Designing a minibinder against a DUF452 family protein

How does a small protein grip a surface where a modest nonpolar patch lies beside a cluster of arginines? The patch offers shelter from water, while the arginines bring positive charge, hydrogen bond donors and long, flexible stems. That was the problem posed by this site on a DUF452 family protein from Parabacteroides.

The target sequence was: MEIEKYICEGRPRLLLFFCGWSASPALFHSLQAEPDQDIWLVSDYRNLTFDADLSAYQSVTLLAWSLGVWVAEQLFADESSVHWERKIAINGTGCPVHDTEGIPEAIFRGTLENLTPDGIRRFNRRMCGGKERLAVWEAISPRSIDEISDELRYLFQAIQARKEKPADFTWDQAIVGLSDRIFPTANQLTHWQRRNVRIKEVQAPHDPFGLWKQWNELVTA

The starting binder was: PLDWSQMTEAQKKAAAKKFLNYFFGSGSGSDDDDDDDDDDDVEDLYNQFSDEELQSLYSFYLADVRQ

Folding the sequences together gives this model.
Amino acid sequence: MEIEKYICEGRPRLLLFFCGWSASPALFHSLQAEPDQDIWLVSDYRNLTFDADLSAYQSVTLLAWSLGVWVAEQLFADESSVHWERKIAINGTGCPVHDTEGIPEAIFRGTLENLTPDGIRRFNRRMCGGKERLAVWEAISPRSIDEISDELRYLFQAIQARKEKPADFTWDQAIVGLSDRIFPTANQLTHWQRRNVRIKEVQAPHDPFGLWKQWNELVTA
Amino acid sequence: PLDWSQMTEAQKKAAAKKFLNYFFGSGSGSDDDDDDDDDDDVEDLYNQFSDEELQSLYSFYLADVRQ
């Protein structure tokens, strides 16, 4: 697991963002934070080790995207020292391998079996929903196929191993993309309605980050 | 659309060729004149899945193409 401290100036507030599978943190450098916020971008889930002390921050805003939602749940379920300001899930669920509340298991396994250059390009087109977001992904140096294959395989195995012990973590809001073809919109709505989490629906694909120029637009609603 | 349980094996394979390519296909030159819709990649994927899994994929395929 990699933590990019993109802004680390000793500011009183932290914006902590958990990326999705395969993402480079560079994809999110264009989103602006408030002047009093540091920004940490978390990626590369080949392990679940989070070796950072957040207790010194006056407040922490958590945003997690896609499989990063589940990762954040695992890391912070027993956490009592962090001063949470807001906790927001984005196009992800706490049951990420699930036929009715996540990515259907057959689709998840099929994605694992088809991690070729063409398979990844097809996945990125479905995730981005259009050429504008896809161009942003294509402009960033990709993580290697071997690295992202290991990441997805690790996540699948870890998710399945922990299915019987769901994390006890509370989100303030879930942002659900209405055109999400990776985490089916209906499955996300089912999940978050069951958990009584406030849902904000947006007209967006799985990668919704073309909607915003500032992190605060995701947080305020 | 037919219910999966009502299909013959030939009908299941024909449907699976569509939804497996939709979800996992290579994206190689589909507008080429070779007309090779039944390649070994799709057959291998079909054989990797149980009947219940193929039924689930079919159901998700139908929901996706309606959007």

All structures and binding changes here were predicted by a model, and none was measured.

In the starting binder, Tyr22, Phe23 and Phe24 ended the first helix, with the tyrosine against target Arg181 and both phenylalanines against target Ile107. An acidic second helix followed, and the third lay across target Pro104, Ala106 and Ile107. The binder had 67 residues, so any higher number belongs to the target. Each variant was made from the best design so far and compared with it, and only improvements were carried forward.

The first variant, Phe24Asp/Gly27Arg, ranked lower. Phe24 had covered target Ile107, Gly110 and Thr111, while loop residue Gly27 grazed Arg122. The model could not place the variant reliably, but a carboxylate on a nonpolar patch and a positive charge near an arginine were both plausible liabilities.

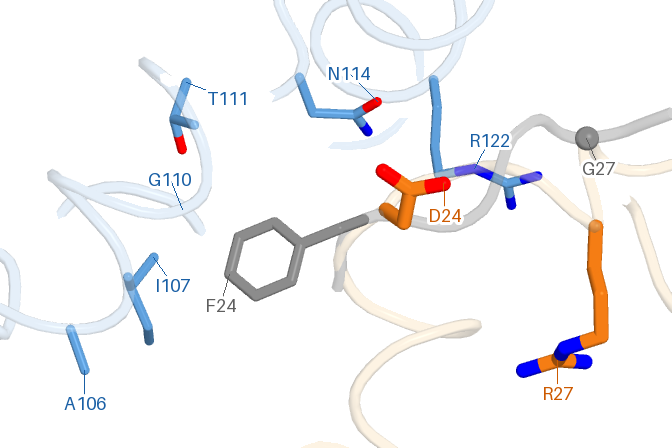
Phe24Asp/Gly27Arg is laid onto the earlier pose near target Ile107 and Arg122, with old side chains gray, new ones orange and target residues blue. These views use one predicted model apiece and draw its polar contacts as dashes; a bond that most other predictions lack is treated as absent in the text.

With Phe49Met/Asp64Asn, predicted affinity rose sharply. The loop's Phe49 had rested on target Ala106, which methionine only brushed. In the third helix, Asn64 gave up a salt bridge to Arg126, and that arginine now hydrogen bonded to the binder backbone at Phe24 and Gly25. Releasing it may have helped, though neither substitution was tested alone. Both were kept.

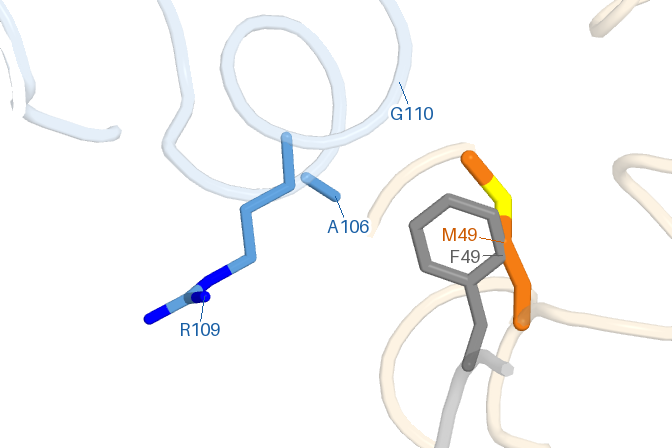
Phe49Met is shown beside target Ala106, Arg109 and Gly110.

Tyr22Glu/Gly29Asp/Met49Ser was far less likely to bind, by the model, and had no dependable pose. The two loop residues had made only glancing contacts, whereas Tyr22 had lain against target Arg181. Perhaps an opposite charge could not replace the ring's broad surface.

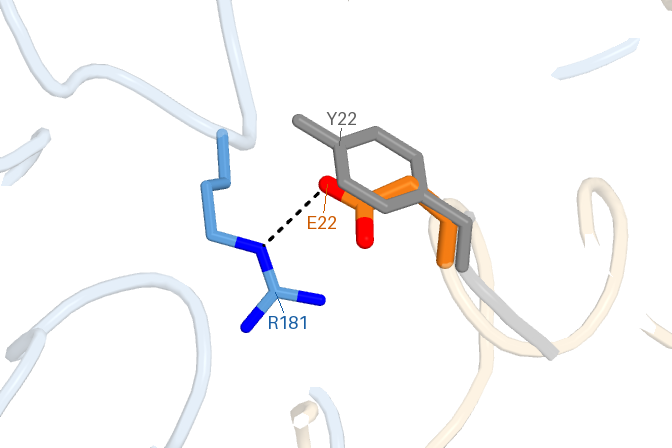
Tyr22Glu is shown with target Arg181.

Computed binding went down with Asp39Asn/Ser56Ile. Position 39, in the second helix, had no lasting contact either way, and position 56, in the third, still only skimmed target Asp99. Binder Ser26 gained contact with Arg122, leaving the decline unexplained.

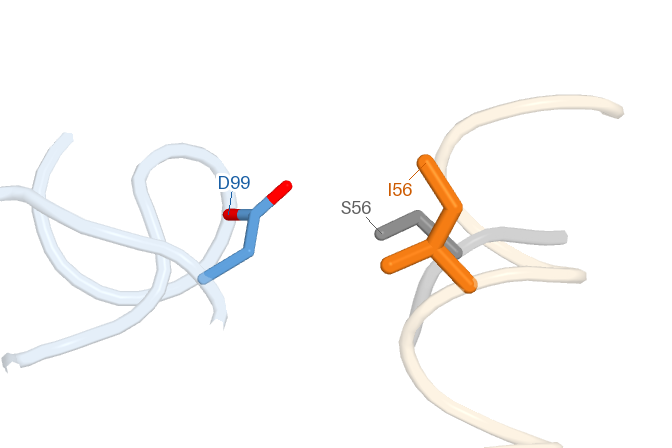
Ser56Ile is shown near target Asp99.

The calculation disfavored Ser30Thr/Met49Ile/Ser56Tyr. Tyr56 lay against target Asp99 and Pro104 and hydrogen bonded to the Asp99 backbone. However, Ile49 lost methionine's light contacts, and loop position 30 stayed off the interface. New contacts at one position did not guarantee a better design.

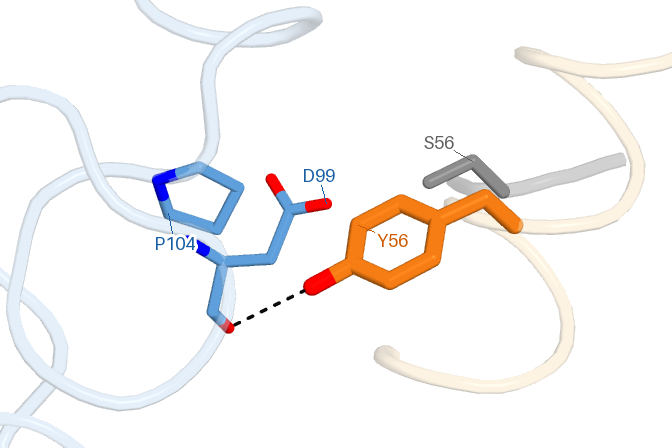
Ser56Tyr appears with target Asp99 and Pro104.

Phe24Tyr/Gly27Gln/Asp34Pro ranked far lower, and its placement was uncertain. Phe24 had sat on target Ile107 and Gly110, Gly27 had skirted the arginines, and Asp34 had formed a salt bridge with Arg125. A buried hydroxyl, a less flexible loop or a proline that removed the charge and strained the second helix could each have contributed.

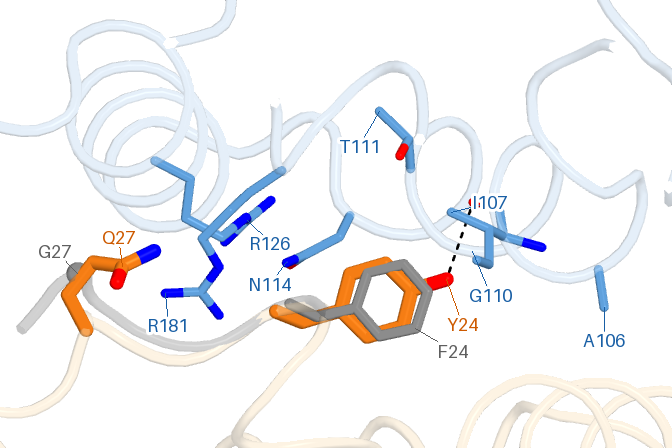
Phe24Tyr/Gly27Gln is shown with target Ile107, Gly110, Arg126 and Arg181.

For Phe24Lys/Ser26Asn, predicted affinity fell steeply, and no reliable complex emerged. Loop residue Ser26 had only grazed target Arg122 and Arg125. The likelier cause was lysine, which replaced the ring on the nonpolar patch with a positive charge close to arginines.

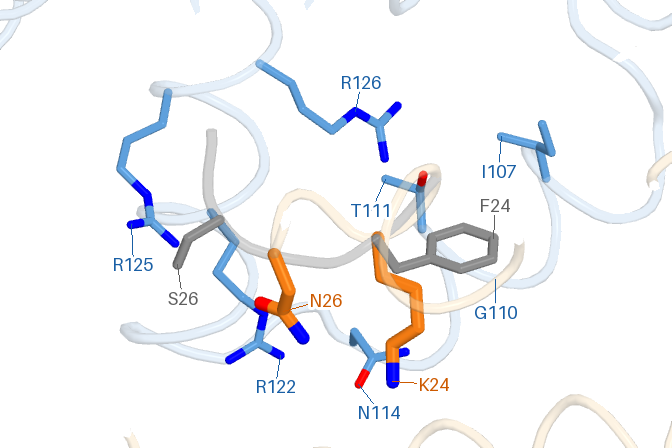
Phe24Lys/Ser26Asn appears near target Ile107, Arg122, Arg125 and Arg126.

Ser56Ile on its own ranked lower. Isoleucine, like serine, made only marginal contact with target Asp99, so in this setting it may have added nonpolar surface without burying it.

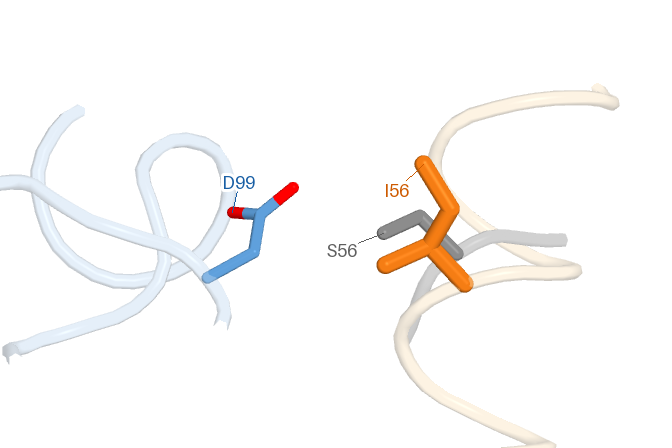
Ser56Ile is drawn beside target Asp99.

Phe60Thr left computed binding about the same and was not kept. The third-helix ring had touched target Pro104, Pro184 and Asn187. With threonine, the binder took a different pose and hydrogen bonded to Asp99, suggesting that the ring was dispensable.

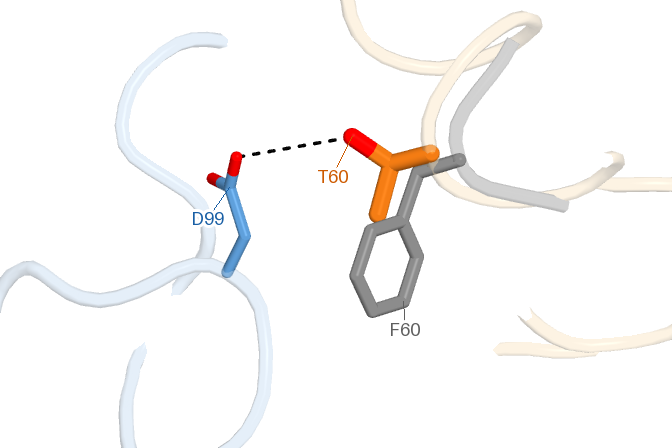
Phe60Thr is shown near target Asp99, with the old binder laid onto the new pose.

Ala63Lys made essentially no difference to the ranking. Neither side chain at this third-helix position engaged the target consistently.

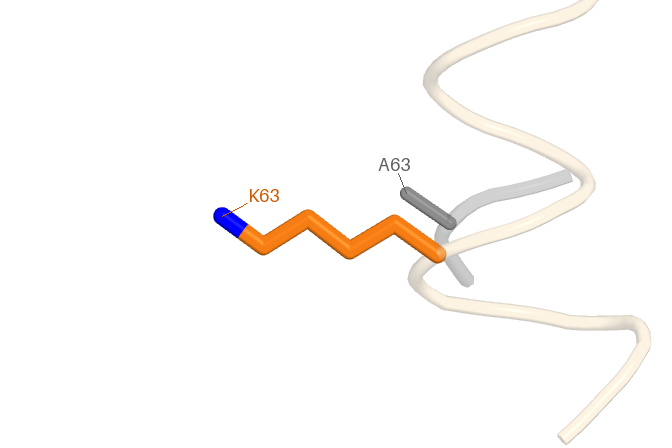
Ala63Lys is shown with no target residue close enough to draw.

Phe23Leu/Leu45Asn/Ser56Arg was less likely to bind, by the model. Leu23 preserved the contact with target Ile107 and the backbone bond to Arg126, Asn45 in the second helix gained a hydrogen bond to Asn114, and Arg56 scarcely met Asp99. Meanwhile, binder Glu53 left Ala106, and Phe60 traded Asn187 for Ile107. These mixed changes pointed to no single cause.

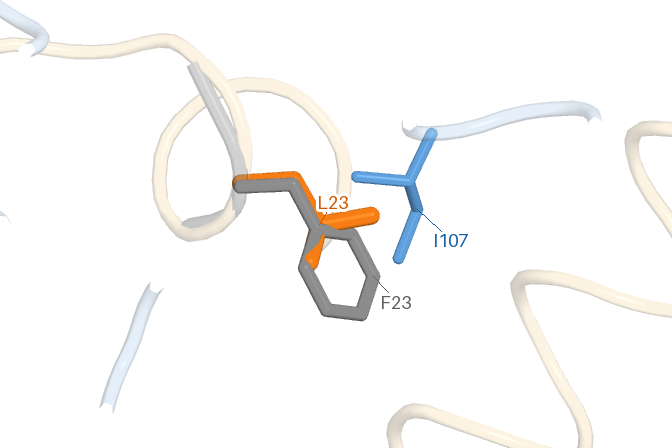
Phe23Leu is shown against target Ile107.

Asp37Pro/Leu57Met/Phe60Met was strongly disfavored by the calculation, which found no convincing pose. Leu57 had covered target Ala106 and Ile107, and Phe60 had spanned Pro104 and Pro184. Flexible methionines may have fitted less well. Asp37 had no stable target partner, but proline there could have disrupted the second helix.

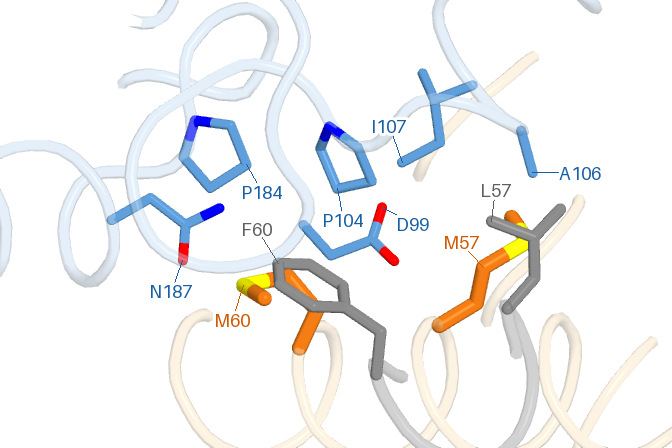
Leu57Met/Phe60Met appears with target Pro104, Ala106, Ile107 and Pro184.

With Asp37Glu/Asp41Leu/Phe60Thr, computed binding went up. In the second helix, Leu41 stayed against target Arg122 without aspartate's salt bridge, and Glu37 came near the like-charged Asp118. Thr60 retained contact with Pro184, while Leu57 moved from Ala106 to Pro104. Binder Asn64 now reached Pro184 and the backbone of Asp180, perhaps because the smaller threonine made room. All three substitutions were carried forward.

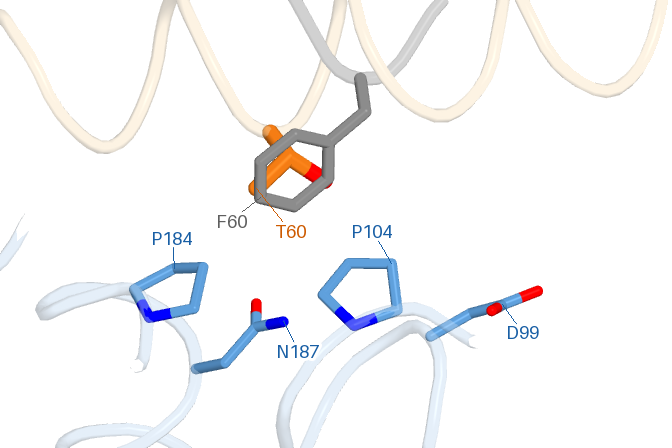
Phe60Thr is shown among target Asp99, Pro104, Pro184 and Asn187.

Asp34Gly/Leu57Asn ranked far lower and could not be positioned with confidence. It removed the salt bridge to target Arg125 and put a polar amide where leucine had covered Pro104 and Ile107. Either loss could have mattered, and glycine may also have loosened the second helix.

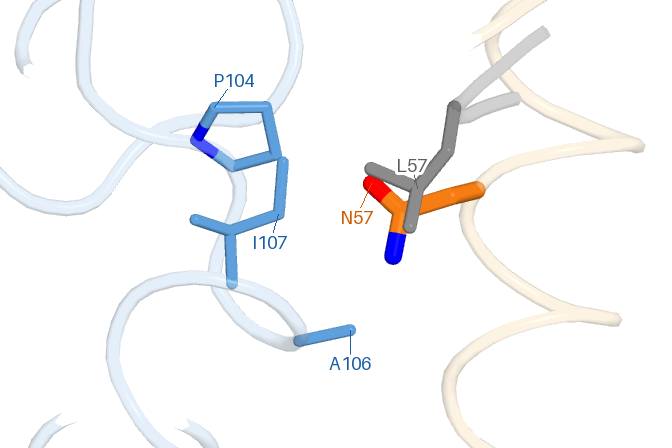
Leu57Asn appears beside target Pro104, Ala106 and Ile107.

Tyr22Lys/Gly25Gln brought a large fall in predicted affinity. Position 22 lost its hold on target Arg181, and position 25 lost its backbone bond to Arg126. The binder shifted, also shedding contacts with Arg122, Arg125 and Pro184. Lysine may have been repelled, and glutamine may have suited the loop less well than glycine.

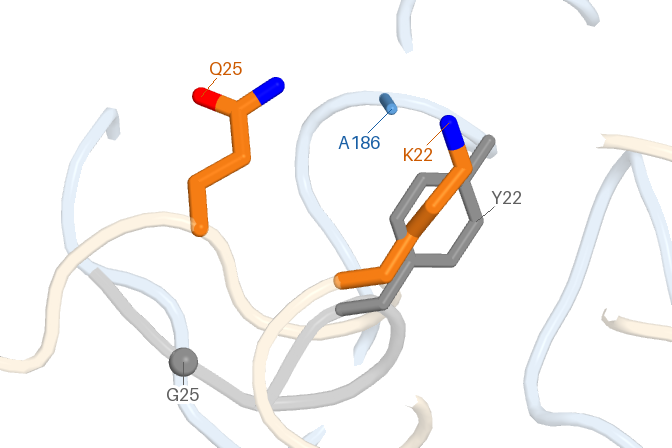
Tyr22Lys/Gly25Gln is shown near target Ala186, with the old binder laid onto the new pose.

Ser26Val/Asp35Asn/Met49Phe ranked about level and was set aside. Val26 hardly touched the target, and Asn35 had no steady partner. Phe49, Glu53 and Leu57 regained target Ala106, but contacts with Arg122, Arg125 and Arg126 were lost, so the changes may have cancelled.

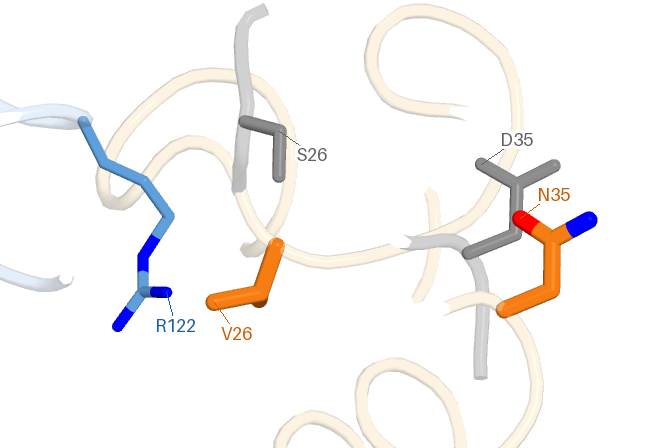
Ser26Val/Asp35Asn is shown near target Arg122, with the old binder laid onto the new pose.

Ser56Ile, made on the best design so far, was favored by the calculation and kept. Where serine had grazed target Asp99, isoleucine now settled against it. Binder Glu53 regained Ala106, while Leu57 left Pro104. The same substitution had ranked lower before Asp37Glu/Asp41Leu/Phe60Thr, which may have reseated the third helix enough to make use of it.

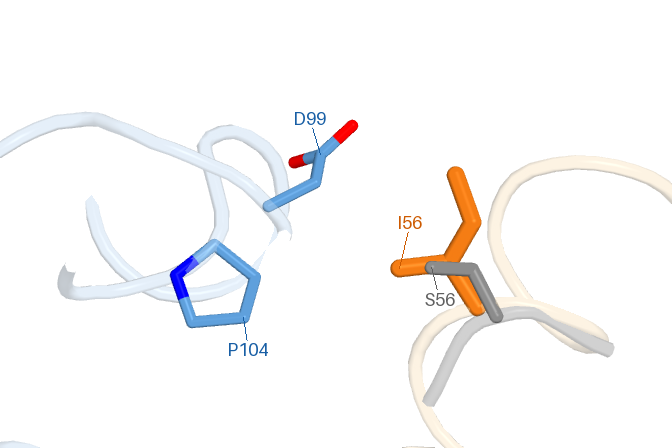
Ser56Ile is shown with target Asp99 and Pro104.

The best design overall carried Asp37Glu/Asp41Leu/Phe49Met/Ser56Ile/Phe60Thr/Asp64Asn. It ranked far above the start, and its interface was predicted with confidence.

Its sequence was: PLDWSQMTEAQKKAAAKKFLNYFFGSGSGSDDDDDDEDDDLVEDLYNQMSDEELQILYSTYLANVRQ

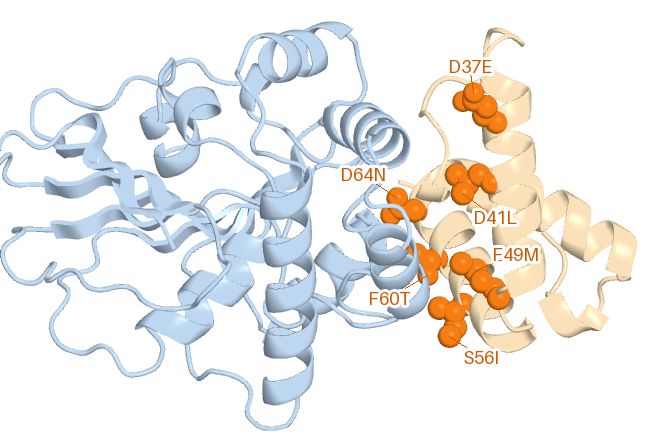
The final complex shows the target in pale blue and the binder in pale orange, with side chains that differ from the start as orange spheres.

What, then, did this target want? The predictions favored aromatic residues at the end of the binder's first helix, with Tyr22 against target Arg181 and Phe23 and Phe24 on Ile107. They favored backbone hydrogen bonds from this segment and its glycine-rich loop to Arg126 and Arg181. Along the third helix, they favored nonpolar Leu57 on Ile107 and a neutral Asn64 bonding to the backbone of Asp180, Thr185 and Ala186. A small Thr60 sufficed on Pro184, as did an uncharged Leu41 on Arg122, and Ile56 helped only in the design that carried them.

The predictions disfavored variants with a charge at binder position 22 or 24, a polar residue at 57, a replacement for Asp34 or a proline in the second helix, although each came with other substitutions. For all the target's arginines, the model appeared to prefer close packing and backbone hydrogen bonds to added negative charge.